Nanobody variants against sugar fermentation stimulation protein B

The surface this nanobody covers on its target, sugar fermentation stimulation protein B from Gammaproteobacteria, is made of helices and the short loops beside them. One part presents a tryptophan and two histidines. The other presents a lysine, an aspartate and several nonpolar side chains along a helix that runs out into a loop. All structures here are modeled, and the effects on binding are estimates that no experiment has checked.

Target sequence: MSTLESAKKSQKESDWHRADIVAALHKQGWSLRRLSLHHGYKSAGALKNALDRPWPKGQKIIADAIGISPDEIWPTRYHKAFSGEWN

Starting nanobody: QVQLQESGGGLVQAGGSLRLSCTTSGRTSNLSVLSWFRQAPGEEREFVGAIFLFSGITYYADSVKGRFTISRDNAKNTFYLQMNSLKTEDTAVYYCAAATGVYGYDRPEAYDYWGQGTQVTVSS

Co-folded model of the target and the binder:
Amino acid sequence: MSTLESAKKSQKESDWHRADIVAALHKQGWSLRRLSLHHGYKSAGALKNALDRPWPKGQKIIADAIGISPDEIWPTRYHKAFSGEWN
Amino acid sequence: QVQLQESGGGLVQAGGSLRLSCTTSGRTSNLSVLSWFRQAPGEEREFVGAIFLFSGITYYADSVKGRFTISRDNAKNTFYLQMNSLKTEDTAVYYCAAATGVYGYDRPEAYDYWGQGTQVTVSS
Repeated sequence: MSTLESAKKSQKESDWHRADIVAALHKQGWSLRRLSLHHGYKSAGALKNALDRPWPKGQKIIADAIGISPDEIWPTRYHKAFSGEWN
Repeated sequence: QVQLQESGGGLVQAGGSLRLSCTTSGRTSNLSVLSWFRQAPGEEREFVGAIFLFSGITYYADSVKGRFTISRDNAKNTFYLQMNSLKTEDTAVYYCAAATGVYGYDRPEAYDYWGQGTQVTVSS
């Protein structure tokens, strides 16, 4: 089994769906737009990029806002990383 | 359950420095923010500063910017408030607080866990 197939399967089964991430942000009083601007990004769409592809800083910012570790939200992005805190 | 314990308070002359510590224990894995608040007699708790735990980003009240710095030592489960250029107006009981999520991090109502407080007294 290839690494790609394992990542796709893990992402399908383990990573939060983007709709669930957005909903969790909303339940905490955030939107991706407001969170992006709050952290000084020029574009209100900046943090959406963390949903599309690996971006450790953006993932940590979203994780702060939700209150759940980034490796719990995106396990497939942290397969070889230690706990939810960066080493 | 999260427990917070402040230490390092005391008496200091204006212009001096002091470092407060807050040790965290218990179920800390879901915490997103640690902050410092302070309360002078007859006043409401006032936001001092916060650190967002996954990103490391810090925020400070305007009244302390440039004088106070938050840092942390994850190996010791401790975060710090370094207070420099202290003024008599900084006299207060200082509290550490913790929450999940960072919405409203500058308001006491957003925080579920609080320490007991440590007195800082700045004499002229």

Residues are numbered sequentially along each chain, without an antibody numbering scheme. In the starting model, the binder's S32 in CDR1 and residues 52 to 55 in CDR2 gather around target D64, while binder I57 and Y59 reach target I61 and H39, respectively. In CDR3, V102 and Y103 lie against target W30, and Y105 meets target H38. Each design makes one mutation in the parent, meaning the best design so far.

The first design, S32D in CDR1, is predicted to be severely damaging. The serine rests against target D64 and hydrogen bonds to the backbone of D64 and G67, whereas the mutant cannot be placed reliably. Aspartate probably fails because it cannot donate a hydrogen bond and brings a negative charge close to another.

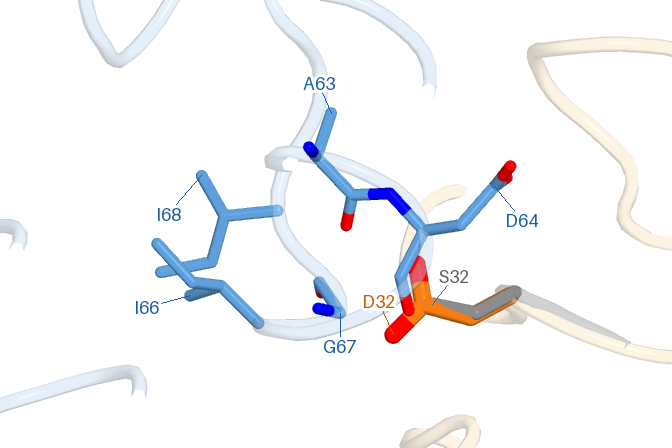
S32D laid onto the parent's pose near target D64 and G67, with the old side chain gray, the new one orange and target residues blue. Dashes in these pictures mark polar contacts in a single prediction; the text counts only contacts that most of the models share.

Y103L in CDR3 is predicted to be tolerated, ranking about level with the parent. Tyrosine lies across target Q28, G29 and W30, and leucine keeps the contacts with G29 and W30. An aromatic ring therefore seems dispensable for covering this loop. With nothing gained, the tyrosine stays.

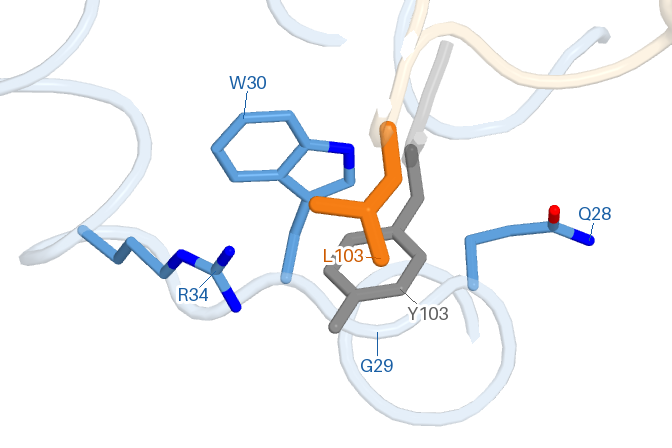
Y103L beside target Q28, G29, W30 and R34.

In CDR2, F54N is predicted to be highly damaging. The phenylalanine spreads over target K60, A63, D64, I68, S69 and P70, and its backbone hydrogen bonds to D64. Asparagine yields no dependable complex, plausibly because a small polar amide cannot replace a broad nonpolar face.

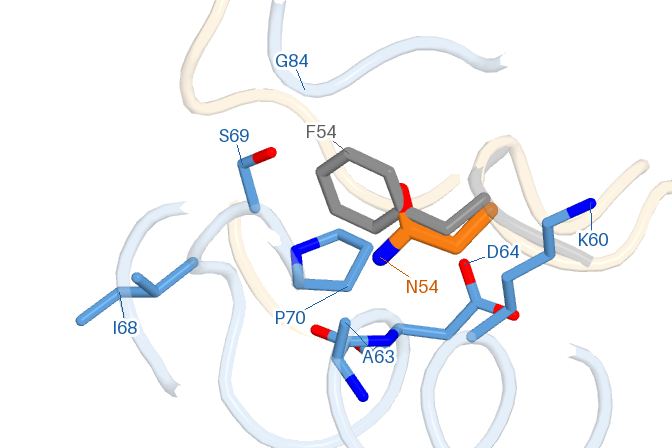
F54N overlaid on the parent's pose, among target K60, A63, D64, I68, S69 and P70.

Next door, S55I is also predicted to be very damaging. The serine touches target K60 and hydrogen bonds to D64 through both its backbone and its hydroxyl. With isoleucine the binding pose is uncertain. Losing the hydroxyl and adding bulk could each disturb this close fit.

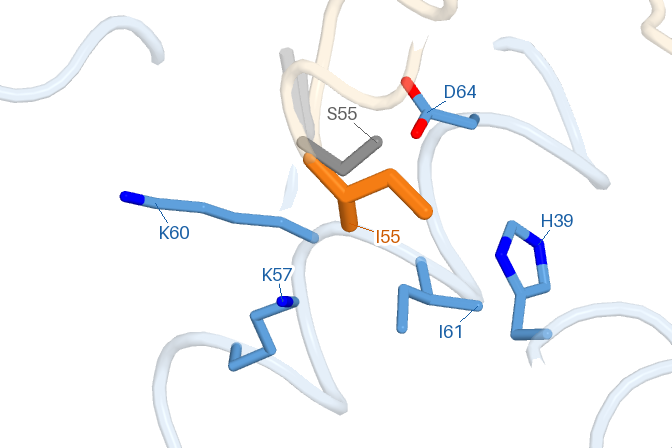
S55I on the parent's pose, near target K60, I61 and D64.

The prediction for G101I in CDR3 is that it is strongly damaging. Glycine only grazes target Q28, D64 and A65, yet the isoleucine variant has no trustworthy placement. There may be no room for a side chain, or the loop may need a backbone shape that glycine adopts easily. A residue with little contact is not necessarily free to change.

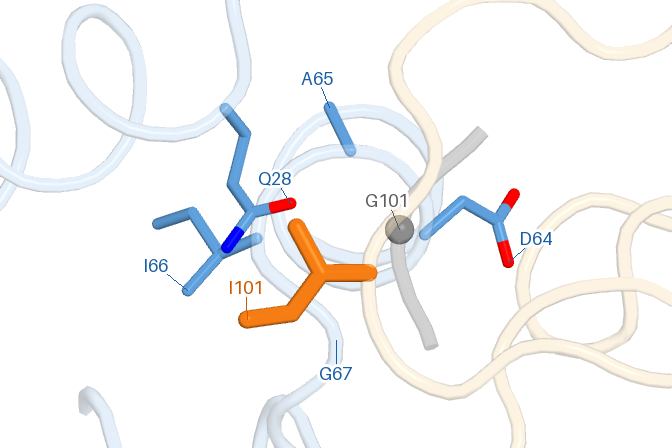
G101I superimposed on the parent's pose, with target Q28, D64 and A65.

S55H is predicted to be severely damaging. The serine's bonds to target D64 give way to a complex that cannot be modeled with confidence. Histidine can donate a hydrogen bond, but its ring is probably too large to do so from where the hydroxyl sits.

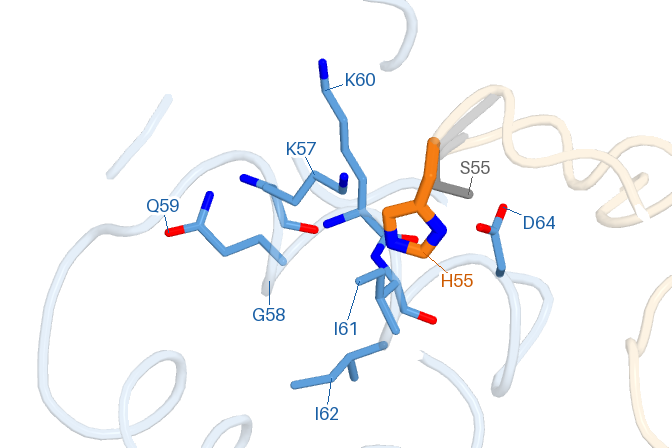
S55H laid onto the parent's pose, beside target K57, K60, I61 and D64.

V102T in CDR3 is predicted to be advantageous. Valine sits against target W30, D64 and A65. Threonine keeps the packing with D64 and A65 and forms a hydrogen bond to W30. The two side chains have nearly the same shape, with a hydroxyl in place of a methyl, so the likely benefit is a partner for the tryptophan's ring NH at little cost in fit. This design becomes the parent.

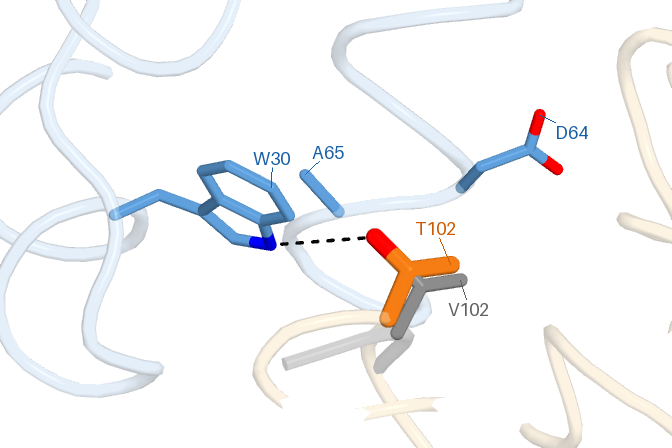
V102T with target W30, D64 and A65.

On this new parent, S55D is predicted to be highly damaging. Where serine offers a hydrogen bond donor to target D64, aspartate offers a like charge, and no reliable pose emerges. Target K60 is nearby, but any attraction to it appears insufficient to make up for the lost hydroxyl.

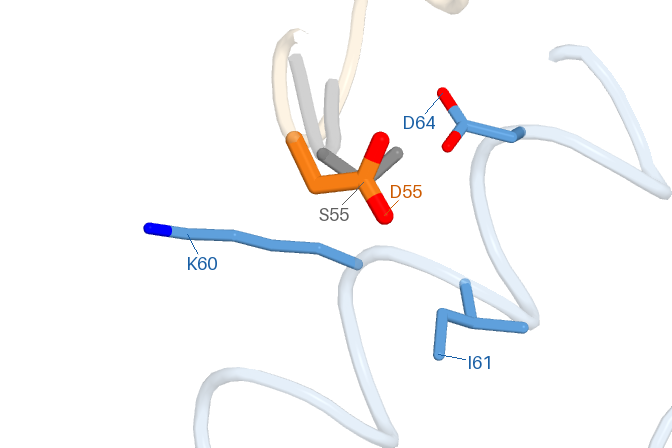
S55D overlaid on the parent's pose, with target K60, I61 and D64.

Y103T is predicted to be very damaging. In this parent the tyrosine covers target G29 and W30, while the threonine variant finds no convincing position. Given the result with leucine, threonine may be too short and too polar to cover that patch.

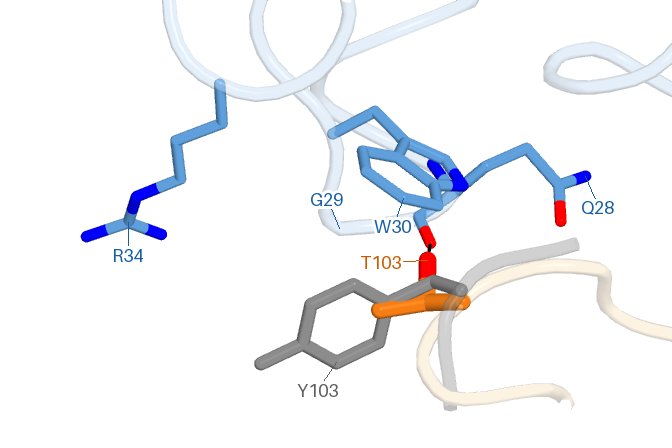
Y103T near target Q28, G29, W30 and R34.

At the same position, Y103I is predicted to be damaging, though less so than threonine. The model is too uncertain to say what replaces the tyrosine's contacts with target G29 and W30. Isoleucine is as nonpolar as leucine but branches closer to the backbone, which suggests that shape matters along with hydrophobicity.

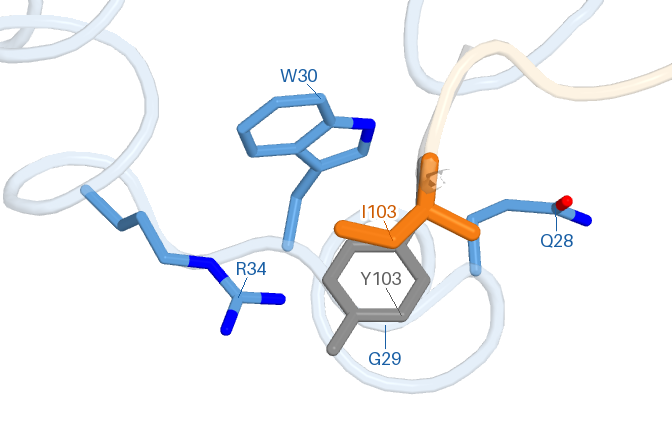
Y103I alongside target Q28, G29, W30 and R34.

Back in CDR2, L53D is predicted to be strongly damaging. Leucine engages target D64 through a backbone hydrogen bond, and the mutant lacks a credible pose. Although aspartate has the same backbone, its charge probably repels D64 or unsettles the loop. A backbone contact can still depend on the side chain attached to it.

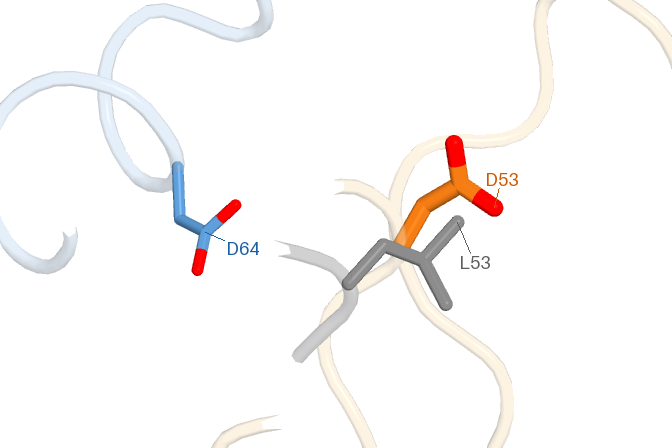
L53D next to target D64.

S55I, now made with T102 in place, is again predicted to be severely damaging. The hydroxyl that bonds to target D64 is gone, and the placement is once more unreliable. The added hydrogen bond in CDR3 apparently cannot compensate for this loss in CDR2.

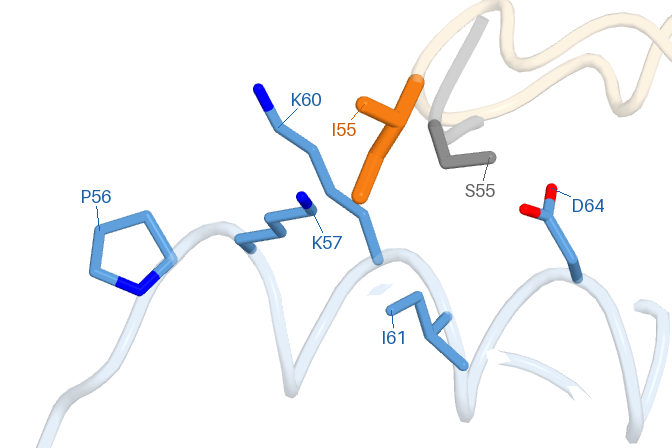
S55I laid onto the pose of the T102 parent, near target K57, K60, I61 and D64.

T100S in CDR3 is predicted to be strongly advantageous. Threonine only brushes target Q28, whereas serine hydrogen bonds to the backbone of target G67. Elsewhere, binder I57 gains contact with target H39. Removing a methyl group may let the hydroxyl turn toward the target and the binder settle slightly differently. S100 joins T102 in the parent.

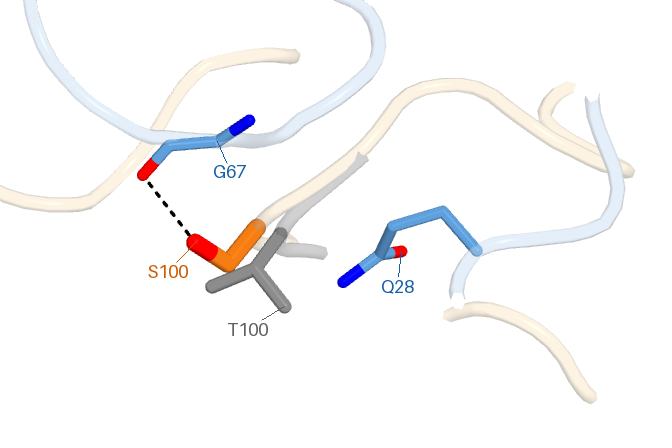
T100S with target Q28 and G67.

For T102F, the predicted effect is highly damaging. Threonine's hydrogen bond to target W30 and its packing against D64 and A65 disappear, and phenylalanine makes only a backbone hydrogen bond to target Q28. Binder F52 also loses contact with target H39, and binder S100 loses its bond to G67. The ring seems too large for this site and probably displaces the binder.

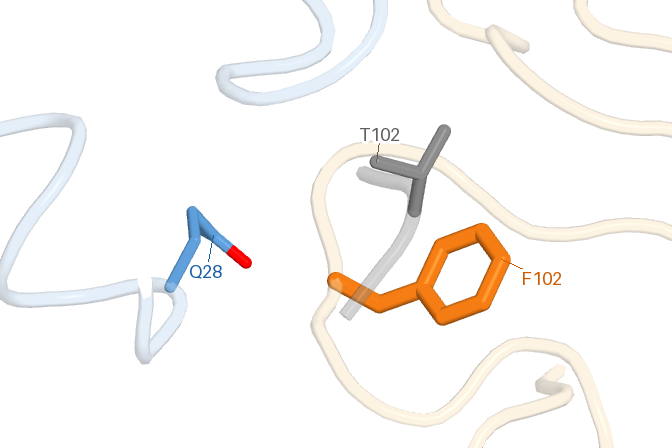
T102F near target Q28, with the parent laid onto the new pose.

Restoring valine with T102V is predicted to be very damaging. Valine fits against target W30, D64 and A65 but cannot hydrogen bond to the tryptophan. The binder also loses Y59's packing against target H39, S100's bond to G67 and Y105's bond to H38. Since the shape hardly changes, the threonine hydroxyl may help position the wider interface. The parent keeps T102.

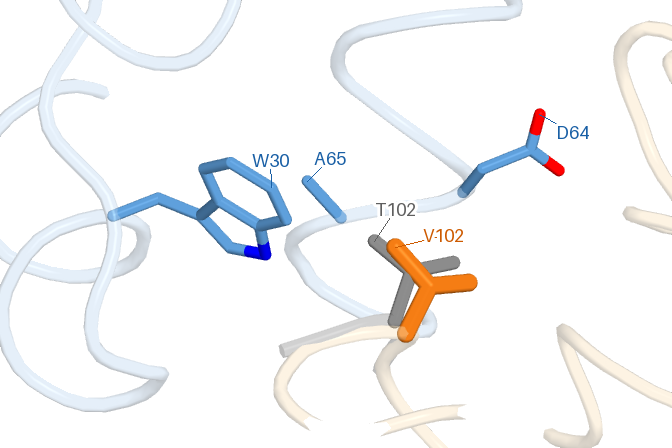
T102V beside target W30, D64 and A65.

F54S is predicted to be severely damaging. The ring that spans the target's helix at K60, A63 and D64 and reaches I68, S69 and P70 is reduced to a small polar group, and no well-defined complex remains. As with asparagine, the likely cause is lost nonpolar coverage.

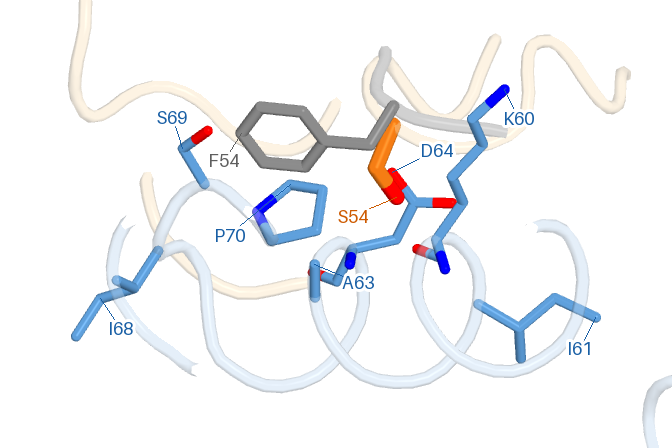
F54S on the parent's pose, among target K60, A63, D64, I68, S69 and P70.

Y103H is predicted to be strongly damaging. Tyrosine here touches target Q28, G29 and W30. Histidine loses Q28, keeps the other two and adds a hydrogen bond to target R34. These contacts do not explain so large a drop, since leucine also gives up Q28, though histidine's greater polarity may play a part. An extra hydrogen bond does not guarantee a better design.

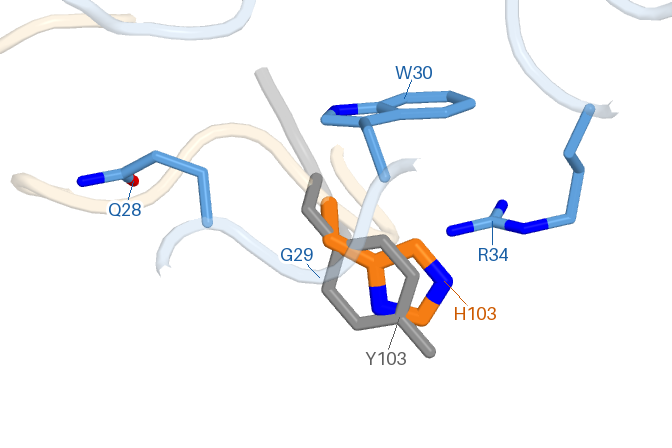
Y103H with target Q28, G29, W30 and R34.

The design carrying F54Q is predicted to be highly damaged by the change. Phenylalanine's broad contact with the target between K60 and P70 is replaced by an uncertain pose. Glutamine is longer than asparagine or serine, so added reach does not seem to substitute for a flat hydrophobic surface.

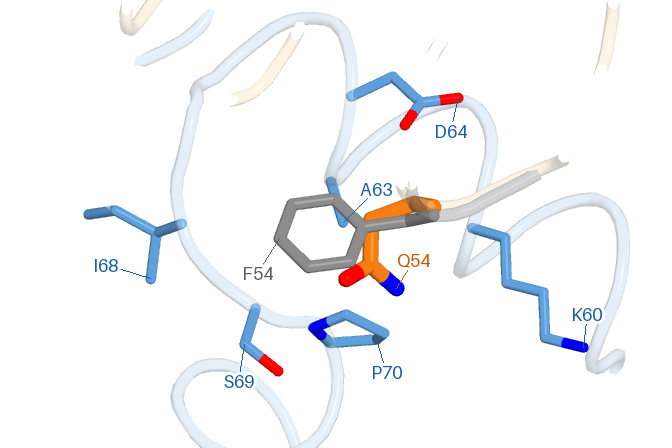
F54Q superimposed on the parent's pose, with target K60, A63, D64, I68, S69 and P70.

F52G in CDR2 is predicted to be advantageous. Phenylalanine leans on target H39 and D64, while glycine scarcely reaches D64. The gains appear elsewhere: binder S32 now packs against target G67, and the backbone of binder T102 hydrogen bonds to that of D64, although S100 loses its bond to G67. Removing the ring may let the surrounding loops settle more closely around D64. The mutation is kept.

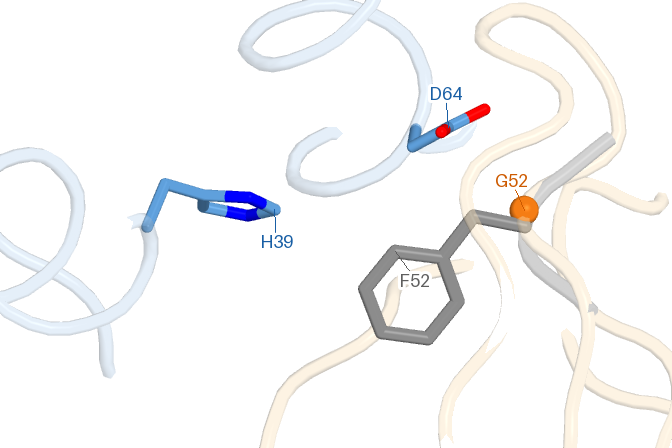
F52G beside target H39 and D64.

The best design overall combines F52G, T100S and V102T. It ranks far above the starting nanobody, and its interface is predicted with confidence.

Final nanobody: QVQLQESGGGLVQAGGSLRLSCTTSGRTSNLSVLSWFRQAPGEEREFVGAIGLFSGITYYADSVKGRFTISRDNAKNTFYLQMNSLKTEDTAVYYCAAASGTYGYDRPEAYDYWGQGTQVTVSS

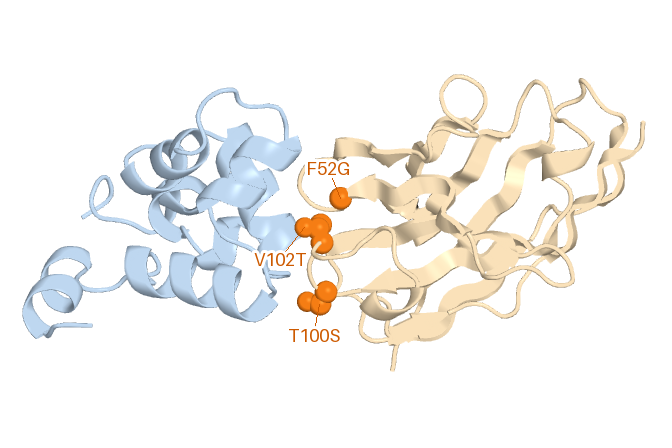
The whole final complex, with the target pale blue, the binder pale orange and the side chains that differ from the start as orange spheres.

The predictions favor a binder that surrounds target D64 with hydrogen bonds, here from the side chains of S32 and S55 and the backbones of L53, F54, S55 and T102. Binder position 55 calls for a small hydroxyl, and position 54 for a large nonpolar side chain such as phenylalanine to cover the patch around target A63 and P70. At target W30, they favor threonine at binder position 102 to bond to the ring NH, and tyrosine or leucine at 103 to cover the loop. Binder I57, Y59 and Y105 contact the target's H38 and H39 region, but no mutation tests them.

Small residues are favored around these contacts: glycine at binder positions 52 and 101, and serine at 100, even though its bond to target G67 is absent from the final model. The changes predicted to do harm are aspartate at 32, 53 or 55, bulky side chains at 55, 101 or 102, loss of the hydroxyl at 102, polar replacements at 54, and histidine or side chains that branch near the backbone at 103.